Designing a minibinder against a mycobacterial-type acyl carrier protein

The target was an acyl carrier protein from the order Mycobacteriales, and the starting design was a helical minibinder of 94 residues.

Target sequence: MNDLQGAEDRVRGALNTALAGKVDLSGLGASDNLFDAGMTSHQTVQVMLALEDEFDVEFPDDRLNKATFSSIGSMVEALKDLA

Starting design: HLTEKKVDKILKKKRDEAVEKIKKADEEGVNPEEKGANIVKDFLDAADKILKKNGNKFKGVVRKVLDKFVDKLTKKIKSPRLLRMLKAQIRTFL

Predicted starting complex, target first:
Amino acid sequence: MNDLQGAEDRVRGALNTALAGKVDLSGLGASDNLFDAGMTSHQTVQVMLALEDEFDVEFPDDRLNKATFSSIGSMVEALKDLA
Amino acid sequence: HLTEKKVDKILKKKRDEAVEKIKKADEEGVNPEEKGANIVKDFLDAADKILKKNGNKFKGVVRKVLDKFVDKLTKKIKSPRLLRMLKAQIRTFL
Repeated sequence: MNDLQGAEDRVRGALNTALAGKVDLSGLGASDNLFDAGMTSHQTVQVMLALEDEFDVEFPDDRLNKATFSSIGSMVEALKDLA
Repeated sequence: HLTEKKVDKILKKKRDEAVEKIKKADEEGVNPEEKGANIVKDFLDAADKILKKNGNKFKGVVRKVLDKFVDKLTKKIKSPRLLRMLKAQIRTFL
């Protein structure tokens, strides 16, 4: 899990693109809560779509929830399970 | 001045109107993802105003309305991608 630096880097790239700098990711660790950092539910749509495109997956219904998108780490875990 | 009953009634009406607008956007196929996300955003902004003015007093009512919003969209929206988008948007609000 914590050896998925390549996946984390890809997630960070997709987030930077999807959020267009509106949420500063540079000071956030993998476990930091993105909604607490200012990510909105509307922005979560863009994040979800960017991750689906980057990893060529479709999130299943049981992953379309706040826990999945709450941190970089939780996104990496969800994507690892789908790959 | 606001009660749970009044909040429930206001939000149910707005939700049902939103569901019909999203269904129409889905059927017409002209930018349905953009239109759907904007329609949901307008609904969530209204709910957010109620929650901010009342210090989360109505969080339970809002959650109930949102759960039904997802159920209604699941029954009416045909596009799988649009449905996944809107579920994520609604479920991450609270």

The binder rested on the target mainly through helix 4. Its Arg81, Met85 and Gln89 lay along the target helix bearing Ser41, His42, Val45, Met48 and Leu49, while its Arg84, Lys87 and Arg91 met the target's Glu52, Glu58, Asp61 and Leu64. Near the binder's C-terminus, Thr92 touched the target's Phe35 and Lys66, and the backbone of Leu94 hydrogen-bonded to Lys66. From binder helix 2, Lys41 reached the target's His42.

Nothing was measured in a laboratory: all structures were computed, and each effect was judged from the predicted interface. Every mutation was made in the binder and compared with the current lead, the best design up to that point.

1. F43Y added a hydroxyl to Phe43, a helix 2 residue with no persistent target contact. The variant's predicted affinity came out about even with that of the current lead, the starting design. Tyr43 also stayed clear of the target, which probably left the hydroxyl nothing to contribute.

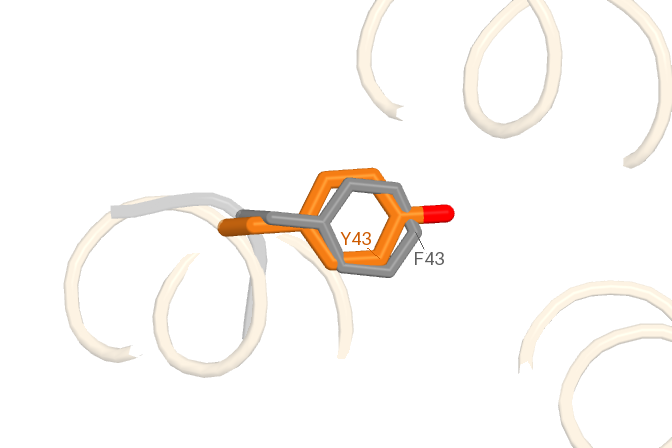
The F43Y site, with no target residue near enough to draw; close-ups show the old side chain in gray, the new one in orange and target residues in blue. In every panel, a dashed line is a polar contact in that particular model; some don't hold up in repeat predictions, and the text doesn't count them.

2. R84I replaced Arg84 of helix 4, which formed salt bridges with the target's Glu52 and Glu58 and lay against Leu64. The variant showed much poorer predicted binding and was dropped. Ile84 packed against Met48 and Leu64, but the salt bridges were gone, as were the binder's contacts from Arg81 to Leu49 and from Met85 to Met48. Nonpolar packing apparently could not replace a positive charge beside these glutamates.

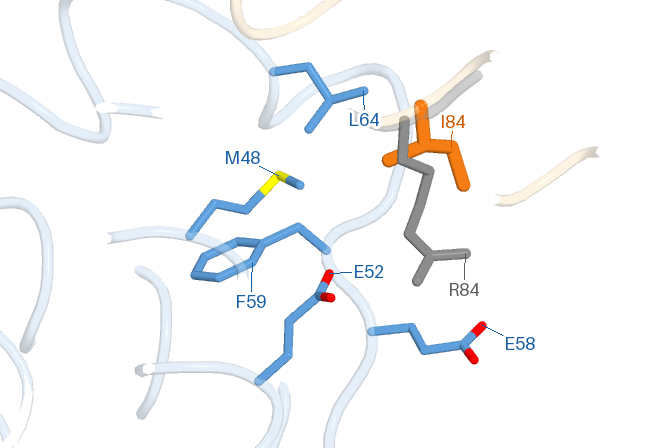
R84I beside target Met48, Glu52, Glu58, Phe59 and Leu64.

3. Q89L removed the amide of Gln89, which rested on the target's Ser41, His42 and Val45. After this mutation, the modelled binder held the target more loosely than the current lead did. Leu89 kept those neighbors and made a backbone hydrogen bond to Ser41, but the binder's Lys41, Arg81 and Met85 each lost contact with a target partner. A polar side chain may better suit this partly polar patch, and Gln89 stayed.

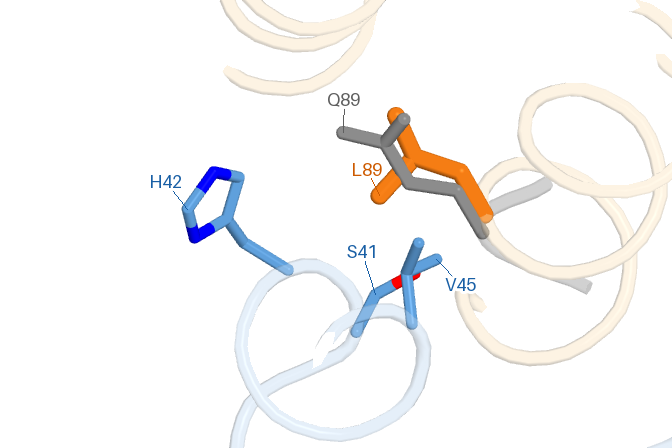
Q89L with target Ser41, His42 and Val45.

4. R84Q exchanged the arginine that paired with the target's Glu52 and Glu58 for a neutral, polar residue. The prediction was that this disfavored complex formation, though less severely than isoleucine had. Gln84 hydrogen-bonded to Glu52 and the Phe59 backbone and touched Met48 and Leu64. These hydrogen bonds seemed to compensate only partly for the missing charge, so Arg84 remained.

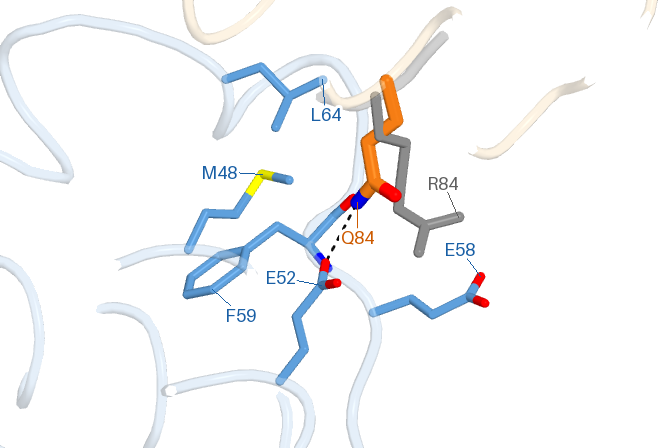
R84Q among target Met48, Glu52, Glu58, Phe59 and Leu64.

5. K87L altered Lys87 of helix 4, which formed a salt bridge with the target's Asp61 and leaned on Leu64. For predicted binding, the mutation was harmful, and it was discarded. Leu87 only grazed Asp61 and no longer packed against Leu64. Lysine probably fitted because its long hydrocarbon stem could cover the leucine while its charged tip reached the aspartate.

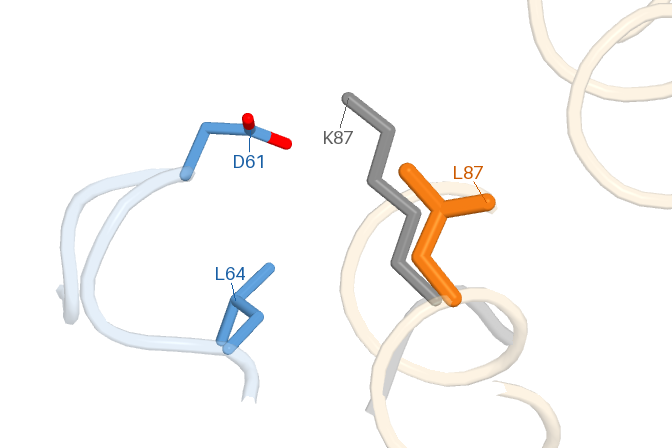
K87L next to target Asp61 and Leu64.

6. K41R lengthened the binder's Lys41, which lay against the target's His42. The change did not appreciably alter the computed affinity, and the lead stood. Arg41 made the same contact, suggesting that either basic residue would serve. The binder's Met85 lost touch with Met48 at no evident cost.

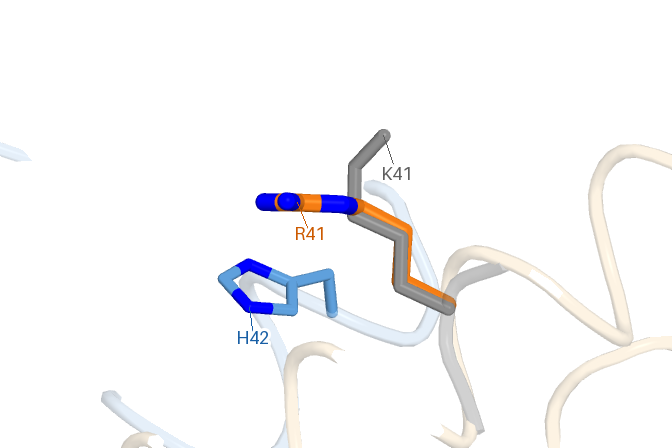
K41R alongside target His42.

7. R81P put proline in place of Arg81, which touched the target's Leu49 from helix 4. Set against the current lead, the variant's predicted affinity came out behind, and it was abandoned. Pro81 had no lasting target contact. Proline also lacks the amide hydrogen used in helical hydrogen bonding, so it may have disturbed the main binding helix.

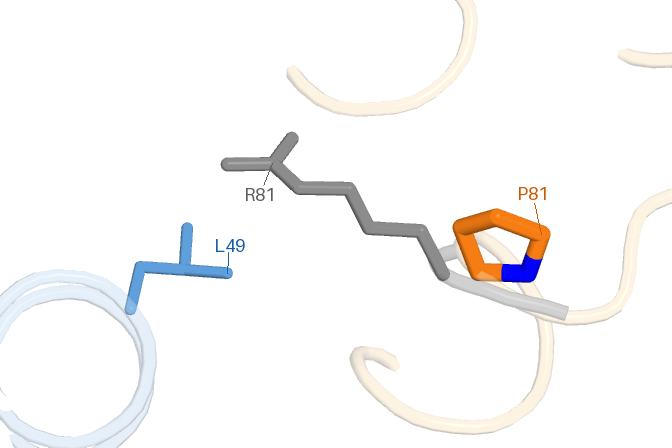
R81P near target Leu49.

8. R91K shortened Arg91 of helix 4, which formed a salt bridge with the target's Asp61 and hydrogen bonds to the backbone of Asp61 and Leu64. The variant showed poorer binding in the model and was not kept. Lys91 preserved the salt bridge and packed against Leu64, but lost the backbone hydrogen bonds. Charge alone therefore seemed insufficient, since arginine's broad guanidinium group can engage several acceptors at once.

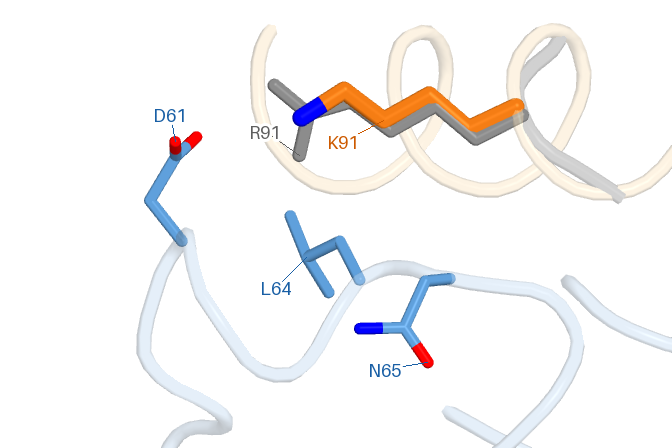
R91K with target Asp61, Leu64 and Asn65.

9. L44F enlarged the binder's Leu44, a helix 2 residue that only brushed the target's Ser41. Afterward, the binder was expected to hold on about as tightly as the current lead, which stayed in place. Phe44 made no consistent target contact, and small gains and losses in packing elsewhere appeared to matter little.

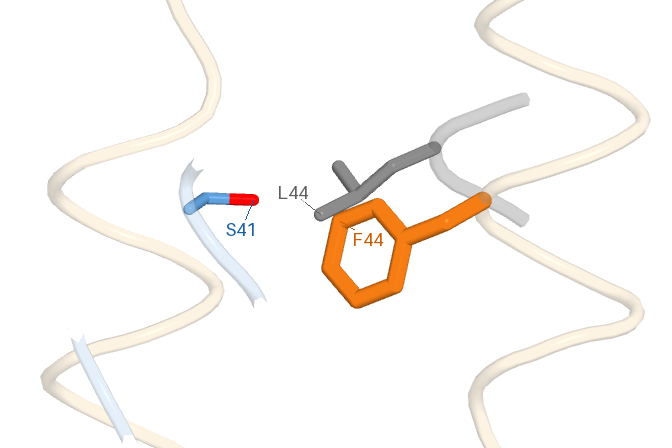
L44F near target Ser41.

10. L94R changed the binder's last residue, whose backbone hydrogen-bonded to the target's Lys66. This was predicted to leave complex formation essentially unaffected, and it was not adopted. Arg94 kept the same bond, as might be expected of an interaction that does not use the side chain.

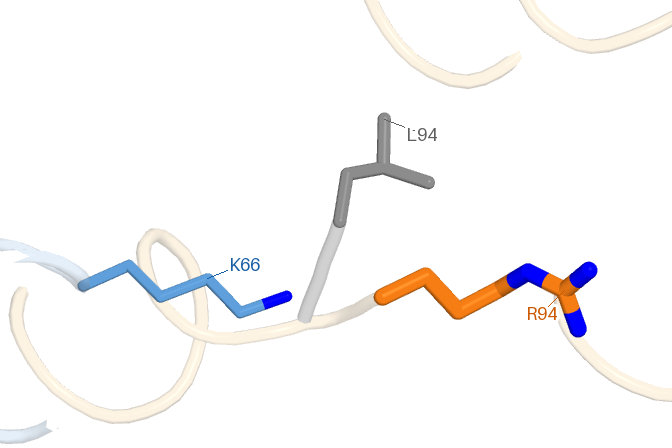
L94R beside target Lys66.

11. R81W introduced a bulky aromatic ring where the binder's Arg81 met the target's Leu49. For predicted binding, it was very harmful, and Arg81 was retained. Trp81 still touched Leu49, but contacts shifted elsewhere: the binder's Arg84 left Leu64, Met85 left Met48 and Lys41 left His42, while some new ones formed. The ring may have changed how helix 4 sat, although the contacts did not clearly explain so large a loss.

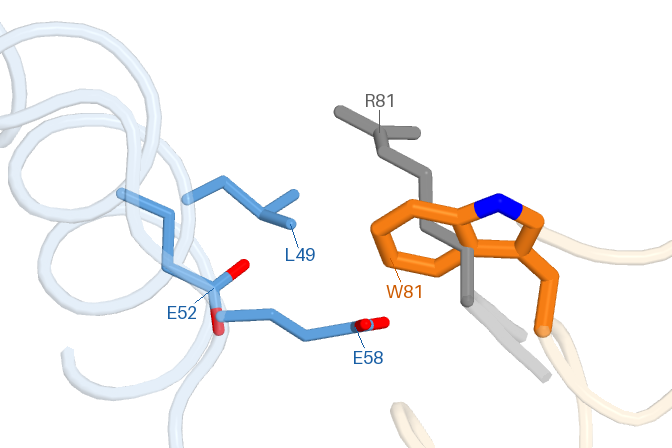
R81W with target Leu49, Glu52 and Glu58.

12. A88V added two methyl groups to Ala88 of helix 4, which barely reached the target's Met48 and Leu64. The change increased the binder's predicted affinity, and this variant became the current lead. Val88 packed against Val45, Met48, Leu64 and Phe69 without costing other contacts. It appeared to fill a hydrophobic pocket that alanine had left partly empty.

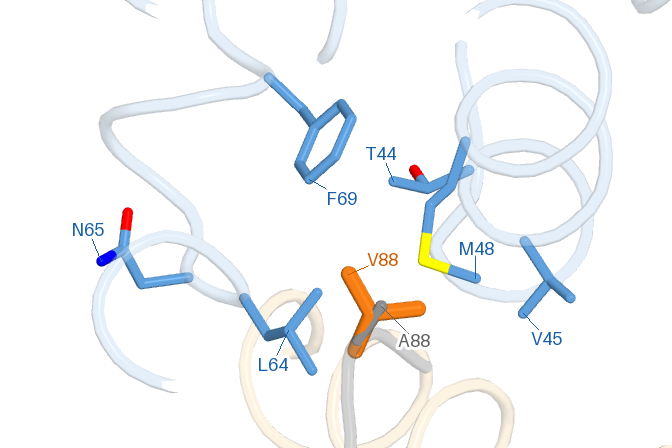
A88V among target Thr44, Val45, Met48, Leu64, Asn65 and Phe69.

13. K14L, made on the A88V lead, replaced Lys14 of helix 1, which had no regular contact with the target. The computed affinity came out about even, so the lead was unchanged. Leu14 likewise stayed away from the interface. The binder's Arg84 lost its salt bridge to Glu58, hinting that this pairing was dispensable while the one with Glu52 remained.

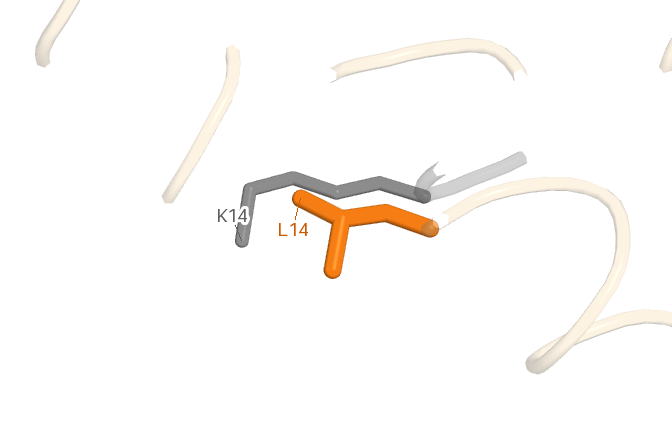
The K14L site, with no target residue close enough to be drawn.

14. K41Y placed an aromatic residue where the binder's Lys41 touched the target's His42. The variant showed essentially unchanged predicted binding and was not carried forward. Tyr41 only skimmed His42, while the binder's Gln89 lost that histidine and Arg84 lost its bridge to Glu58. Together with K41R, this suggested that little depended on the side chain at binder position 41.

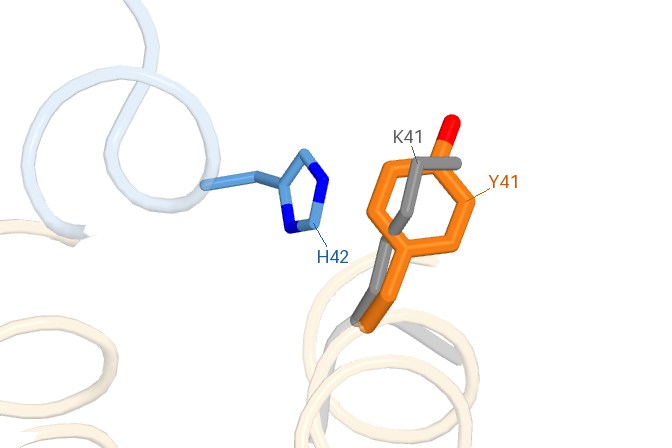
K41Y alongside target His42.

15. R84L substituted leucine for the arginine that bridged to the target's Glu52 and Glu58. After this mutation, the modelled binder held on far more loosely than the current lead, and Arg84 was kept. Leu84 touched only Leu64, and a new salt bridge from the binder's Arg81 to Glu52 did not make up the loss. As with isoleucine and glutamine, the likely cause was removal of the positive charge from position 84 itself.

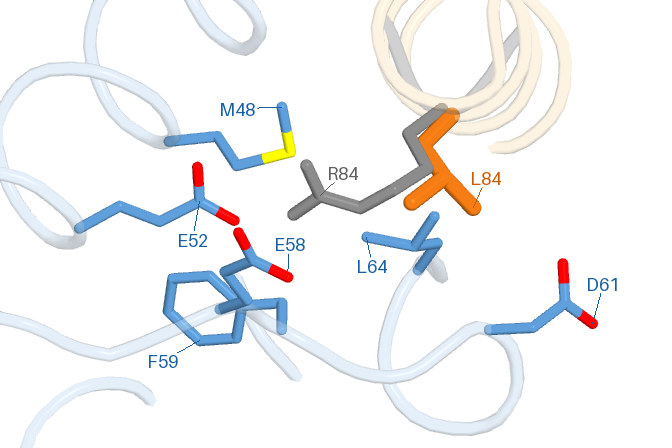
R84L with target Met48, Glu52, Glu58, Phe59, Asp61 and Leu64.

16. V88F enlarged Val88, which sat against the target's Val45, Met48, Leu64 and Phe69. The mutation was predicted to strongly disfavor complex formation, so valine stayed. Phe88 kept those neighbors and also reached Thr44 and Asn65, but the binder's Lys87 and Arg91 lost their salt bridges to Asp61, and Arg91 lost its hydrogen bond to that residue's backbone. The ring was probably too large for the pocket and pushed helix 4 away from the aspartate.

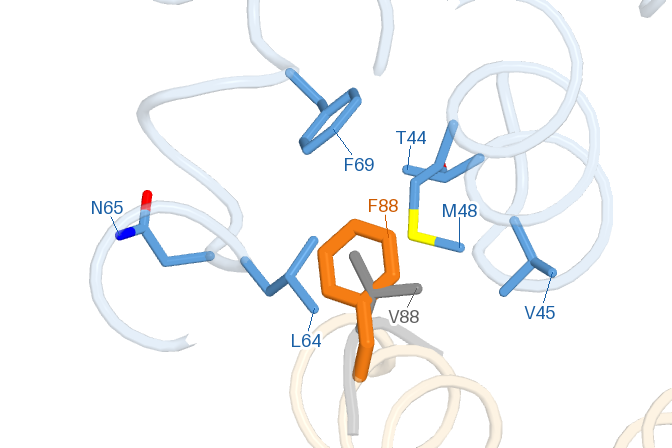
V88F among target Thr44, Val45, Met48, Leu64, Asn65 and Phe69.

17. A37V enlarged Ala37 of helix 2, which just touched the target's His42. For predicted binding, the mutation was beneficial, and the variant became the current lead. Val37 made only glancing contact with His42 and Val45, while the binder's Gln89 stopped packing against Ser41 and His42. These contacts did not readily explain the gain.

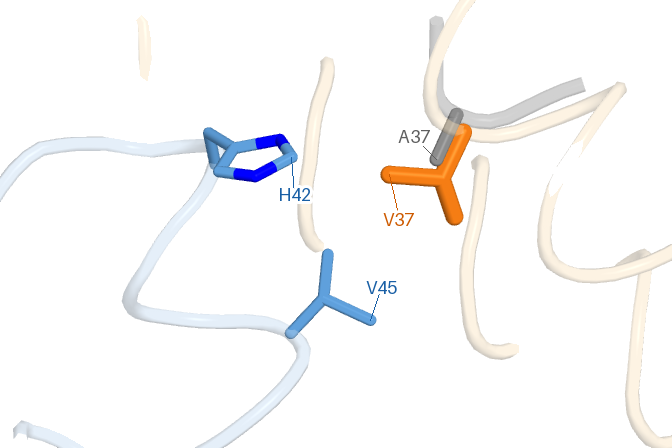
A37V next to target His42 and Val45.

The best design overall carried A88V and A37V. Its predicted binding was far better than that of the starting design, and its interface was modelled with confidence.

Final design: HLTEKKVDKILKKKRDEAVEKIKKADEEGVNPEEKGVNIVKDFLDAADKILKKNGNKFKGVVRKVLDKFVDKLTKKIKSPRLLRMLKVQIRTFL

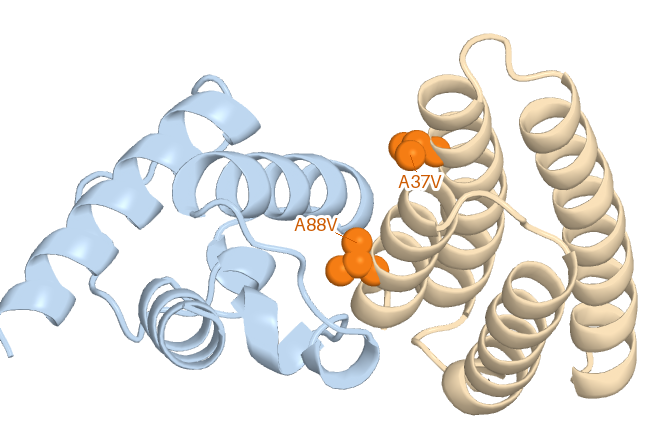
The final complex, with the target in pale blue, the binder in pale orange and the side chains that differ from the start as orange spheres.

For this target, the predictions favored a helix that combined a close hydrophobic fit with flanking positive charges. Binder position 88 did best with valine, which seemed large enough to fill the pocket of Val45, Met48, Leu64 and Phe69 without displacing its neighbors. Around it, the models preferred Arg84 facing the target's Glu52 and Glu58, Lys87 facing Asp61, and Arg91 engaging both Asp61 and the nearby backbone. They also favored glutamine over leucine at binder position 89 and valine over alanine at 37. The binder's Met85 and Thr92 supplied further packing but were never varied, while positions 14, 41, 43, 44 and 94 tolerated the substitutions tried.

The predictions argued against uncharged residues at binder position 84, leucine at 87, lysine at 91, proline or tryptophan at 81, and a ring as large as phenylalanine at 88. Added hydrophobic bulk was favored where it left the charged contacts intact.